# Recognition of a cyanobacterial DUF4327 protein by a nanobody

The site considered here, on a DUF4327 domain-containing protein from Cyanobacterium, poses a problem of mixed chemistry. Carboxylates and exposed loop backbone lie beside aromatic and aliphatic side chains, so a binder must replace the water around polar groups while also covering nonpolar surface. All structures and binding effects described below are computed rather than measured.

Target sequence: MPNKQVIHPMVKLQQKVVSLVNSEIIKPNDSIGKIALLFGDQWSFFKSELVAYGFSMQDPVSDILVVETWDD

Starting nanobody: EVQLVESGGGLVQAGGSLRLSCAASGSIASVNGVGWYRQAPGKQRVVVASIRSRDRINYSNSVKGRFTISRDNAKNTVYLQMNSLKPEDTAVYYCWLNKDSDGTYWGQGTQVTVSS

Residues are numbered sequentially along each chain, not by an antibody scheme. Every edit is made to the nanobody, and each design is compared with the incumbent, the best so far, which is initially the starting sequence.

## The central loop and its flanks

With tyrosine in place of Arg52 and histidine in place of Asn58, predicted binding falls sharply. In the incumbent, Arg52 of CDR2 forms salt bridges with the target's Asp59 and Asp63, while Asn58 lies against the target's Val66 and Val67. The variant cannot be placed reliably, so its contacts are unknown, but tyrosine could not preserve the charge pairing.

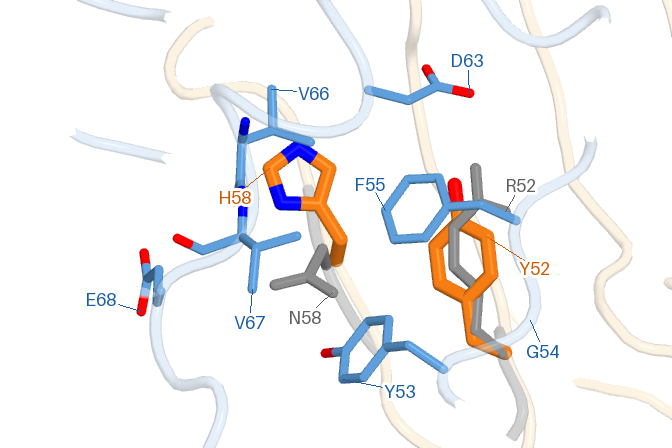
Tyr52 and His58, overlaid on the earlier pose near the target's Asp63 and Val66, with old side chains gray, new ones orange and target residues blue. The close-ups each come from a single predicted structure, whose polar contacts are dashed; some don't hold up in repeat predictions, and the text doesn't count them.

Tyrosine in place of Gly33, with histidine in place of Thr104, gives a binder likely to be far looser, with no dependable pose. Gly33 of CDR1 grazes the target's Gly54, and Thr104 of CDR3 hydrogen-bonds to its Ser56. Crowding or loss of that bond could be responsible.

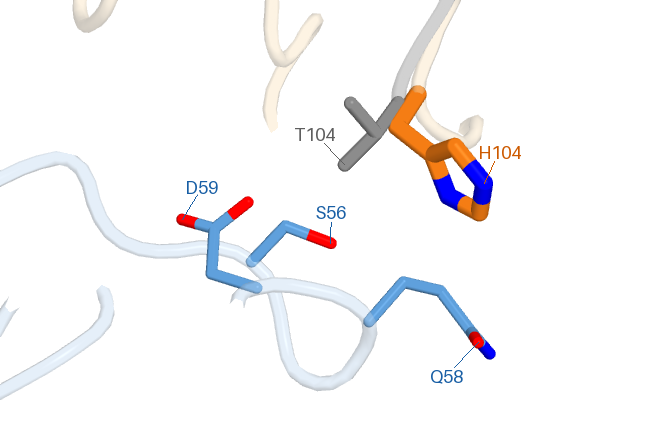
His104, overlaid on the earlier pose near the target's Ser56, Gln58 and Asp59.

Arginine in place of Ser53 and serine in place of Gly103 raise modelled binding greatly. Arg53 gives up serine's side-chain hydrogen bonds but keeps the backbone pairing with the target's Tyr53, and extends its packing to Ala52 and Gly54. Ser103 only brushes the target. Elsewhere, the binder's Arg54 gains a hydrogen bond to the target's Asp72 backbone, and Asn58 gains one to its Tyr53. Broader coverage may explain the gain, although neither edit is isolated. This design becomes the incumbent.

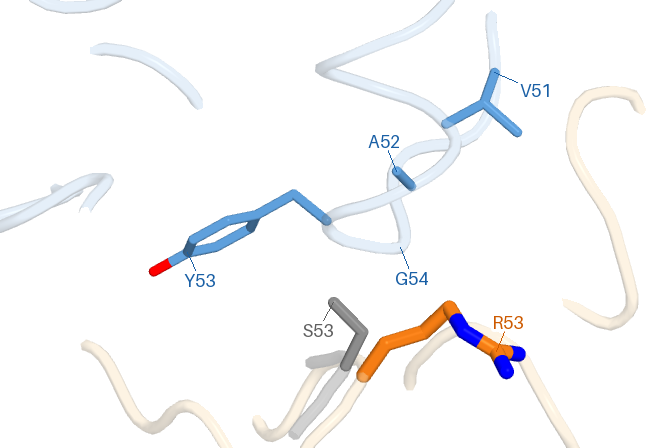
Arg53 beside the target's Val51, Ala52, Tyr53 and Gly54.

## The CDR1 and CDR2 surface

Relative to this incumbent, asparagine in place of Ser30 and glycine in place of Asp55 make a much poorer predicted binder, whose position is uncertain. Neither original residue touches the target steadily, so the contacts do not explain the result.

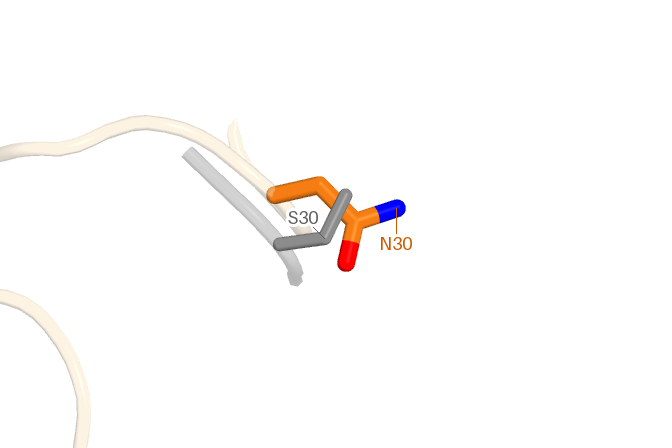
Asn30, with no target residue close enough to be drawn.

Lysine in place of Arg56, together with tyrosine in place of Asn58, amounts to a large computed loss. Arg56 rests on the target's Tyr53, while Asn58 hydrogen-bonds to that residue and to the Glu68 backbone. No reliable complex emerges, suggesting that retained charge alone cannot sustain this arrangement.

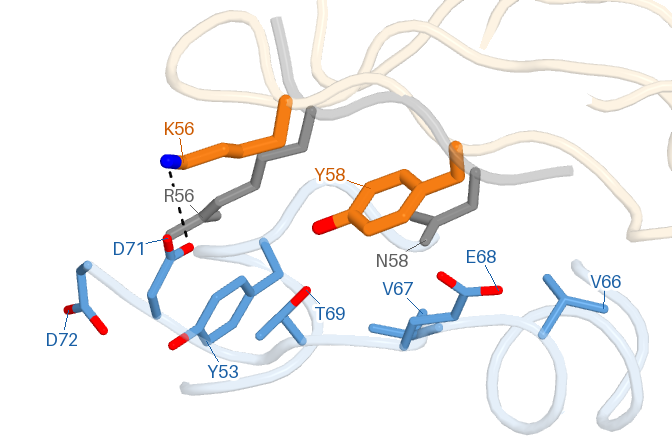
Lys56 and Tyr58 near the target's Tyr53, Val66, Val67 and Glu68.

Alanine in place of Gly33 and leucine in place of Arg53 point to a steep loss of predicted affinity, and the pose is unresolved. Even a methyl group might crowd the approach to the target's Gly54, or leucine may lack the reach and polarity that arginine brings to Ala52 and Tyr53.

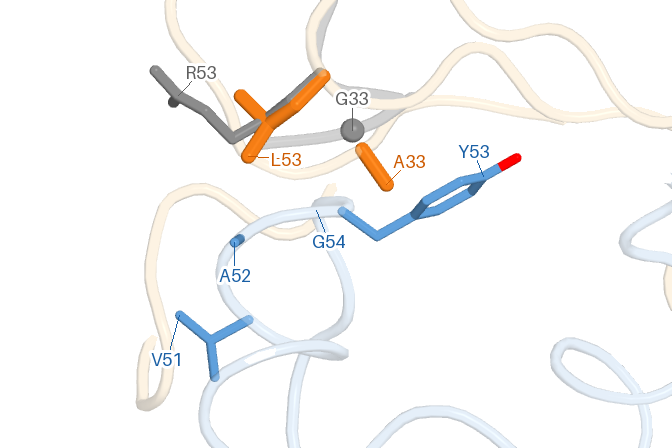
Leu53 and Ala33, overlaid on the earlier pose near the target's Ala52, Tyr53 and Gly54.

With asparagine in place of Arg52 and tyrosine in place of Arg56, computed binding drops far below the incumbent's. The model finds no convincing pose. Both arginines contact the target's Tyr53, and a short, neutral amide cannot reproduce the salt bridges from Arg52 to its aspartates.

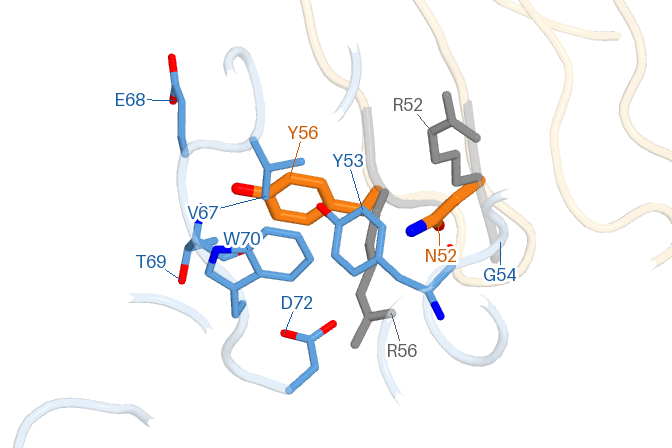
Asn52 and Tyr56, overlaid on the earlier pose near the target's Tyr53, Gly54 and Asp72.

## Backbone contacts along the target loop

Phenylalanine in place of Arg53, with lysine in place of Ser101, is expected to bind far more loosely and cannot be positioned with confidence. Ser101 of CDR3 touches the target's Val51 and bonds through its backbone to Ser56 and Met57. So close an approach may exclude lysine, though the loss of Arg53's packing could equally matter.

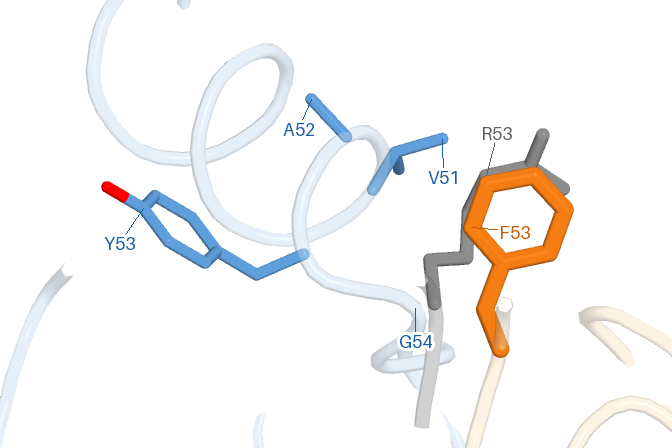
Phe53 near the target's Val51, Ala52, Tyr53 and Gly54.

Arginine in place of Tyr59 and aspartate in place of Ser101 lower modelled binding severely, leaving no trustworthy pose. The binder's Tyr59 only skims the target's Val66. Aspartate, like lysine, would put a charge beside the target's nonpolar Val51, a plausible but unisolated cost.

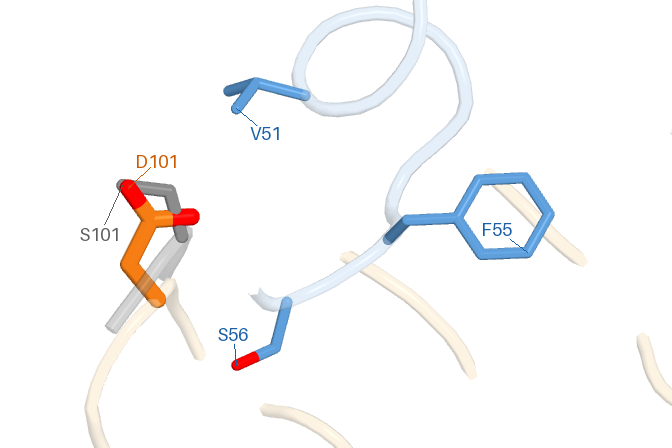
Asp101 near the target's Val51, Phe55 and Ser56.

Against the incumbent, glutamine in place of Arg54 and glutamine in place of Asn98 yield a much weaker predicted binder, again without a settled pose. Arg54 contacts the target's terminal Asp72, while Asn98 of CDR3 hydrogen-bonds to its Asp59 and Gly54 backbone. Glutamine preserves the amide at 98, but its extra length may spoil the geometry.

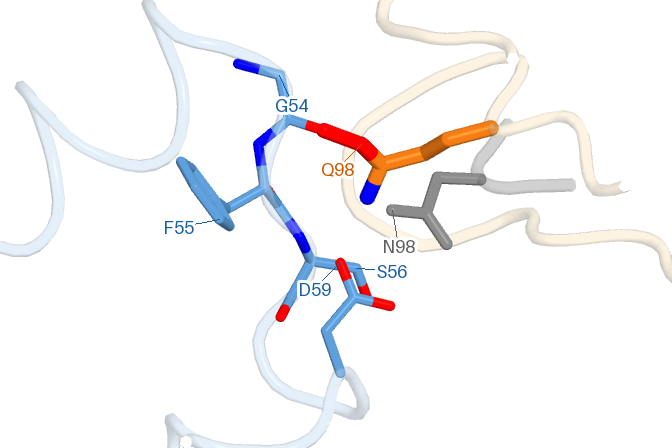
Gln98 near the target's Gly54, Phe55, Ser56 and Asp59.

Serine in place of Arg53, with leucine in place of Asn98, is a heavy loss in the calculations, and placement remains doubtful. Serine at 53 supports a pose in the starting design, which casts suspicion on leucine: it resembles asparagine in shape but cannot hydrogen-bond to the target's Asp59.

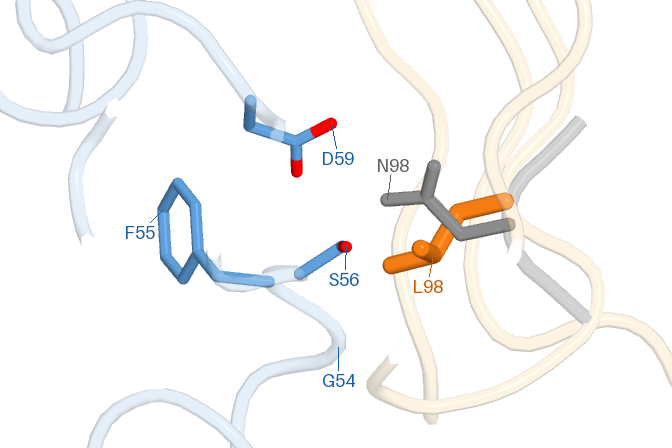
Leu98 near the target's Gly54, Phe55, Ser56 and Asp59.

## The aromatic patch and the target's tail

Tryptophan in place of Arg56 and tyrosine in place of Asn58 signal a large drop in expected affinity. Rings might seem suited to the target's Tyr53 and Val66, yet no credible pose results. Their bulk may disrupt the hydrogen bonding that the compact Asn58 provides.

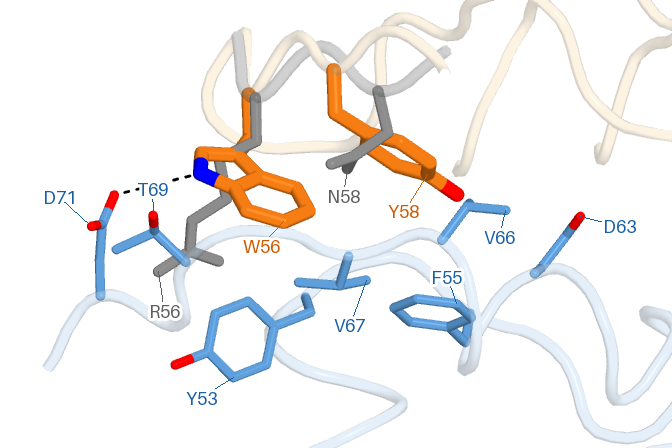
Trp56 and Tyr58 near the target's Tyr53, Phe55, Val66 and Val67.

With tyrosine in place of Arg54 and leucine in place of Asp102, predicted binding is greatly reduced and the complex is poorly defined. The pair removes a cation beside the target's Asp72 and changes a residue whose backbone bonds to its Gln58. Leucine could in principle keep that bond, so any harm it does may be indirect.

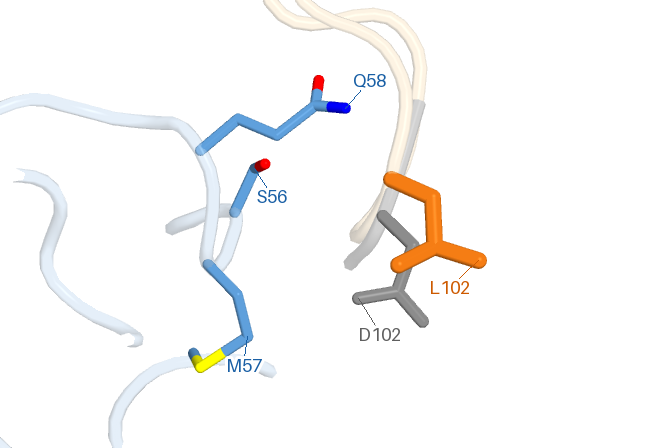
Leu102 near the target's Ser56, Met57 and Gln58.

Leucine in place of Arg56, with serine in place of Asp102, is likely to bind much more weakly, and no firm pose is found. Leucine cannot offer the target's Tyr53 a flat, charged group, while serine might alter the CDR3 turn facing its Gln58.

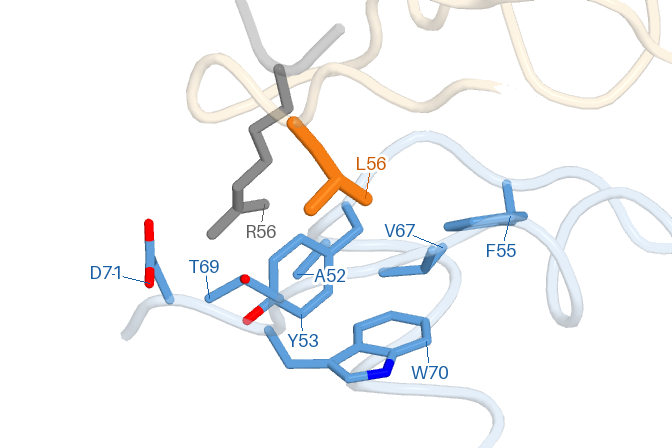
Leu56 near the target's Tyr53, Phe55 and Val67.

## The aspartate pair

Glycine in place of Asp55 and arginine in place of Thr104 raise modelled binding clearly. Position 55 still makes no steady contact. Thr104 hydrogen-bonds to the target's Ser56 and touches Gln58, whereas Arg104 lies along Gln58, Asp59 and Pro60 and forms salt bridges with Asp59 and Asp63. The binder's Tyr37 gains a hydrogen bond to the target's Ser62, and Ser103 one to its Ser56, while the bonds from Arg54 and Asp102 lapse. Charge pairing is an attractive explanation, but Gly55 may contribute, and it is evidently tolerated here despite the earlier result alongside Asn30. This design becomes the incumbent.

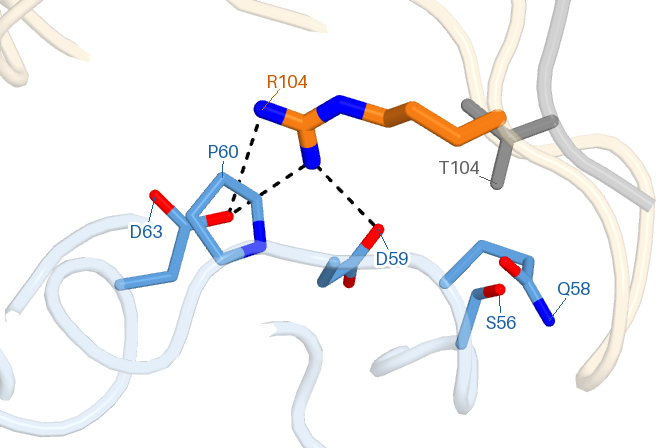
Arg104 beside the target's Gln58, Asp59, Pro60 and Asp63.

Relative to it, lysine in place of Arg52 and phenylalanine in place of Asn98 make a far poorer predicted binder, with no assured pose. Both original residues engage the target's Asp59 and Gly54 backbone. Lysine keeps the charge without arginine's broad hydrogen-bonding head, and phenylalanine offers no polar partner.

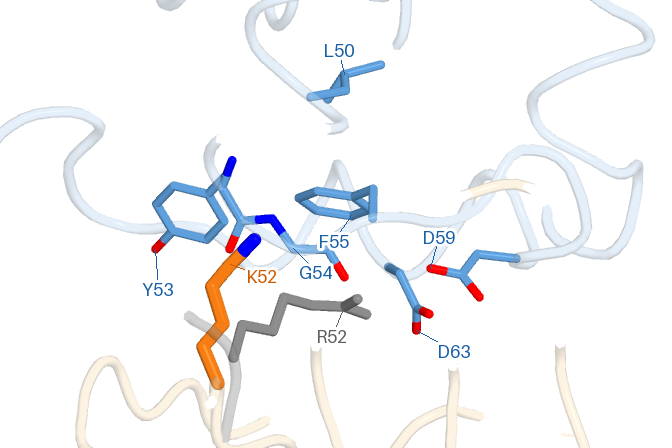
Lys52, overlaid on the earlier pose near the target's Gly54, Phe55, Asp59 and Asp63.

## What the target asks of a binder

The best design overall carries Arg53, Gly55, Ser103 and Arg104. It has a confidently modelled interface and is predicted to bind far better than the start.

Final nanobody: EVQLVESGGGLVQAGGSLRLSCAASGSIASVNGVGWYRQAPGKQRVVVASIRRRGRINYSNSVKGRFTISRDNAKNTVYLQMNSLKPEDTAVYYCWLNKDSDSRYWGQGTQVTVSS

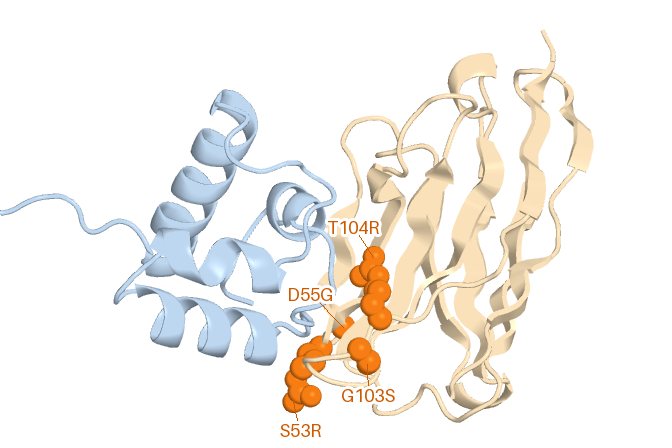
The whole final complex, with the target pale blue, the binder pale orange and side chains that differ from the start as orange spheres.

The predictions favor arginines at binder positions 52 and 104, facing the target's Asp59 and Asp63, and at 53 and 56, against its Tyr53. They favor asparagine at 58 and 98, where short amides meet the target's backbone and polar side chains, and small residues at 33 and 101, where the chains approach closely. The binder's framework also contributes: Tyr37 meets the target's Pro60 and Asp63, Val47 covers its Val66, and Lys64 pairs with its Glu68.

Because all edits come in pairs, these preferences remain inferences. The predictions argue against exchanging the CDR2 arginines for lysine or uncharged residues, enlarging either contact asparagine, or introducing charge at 101.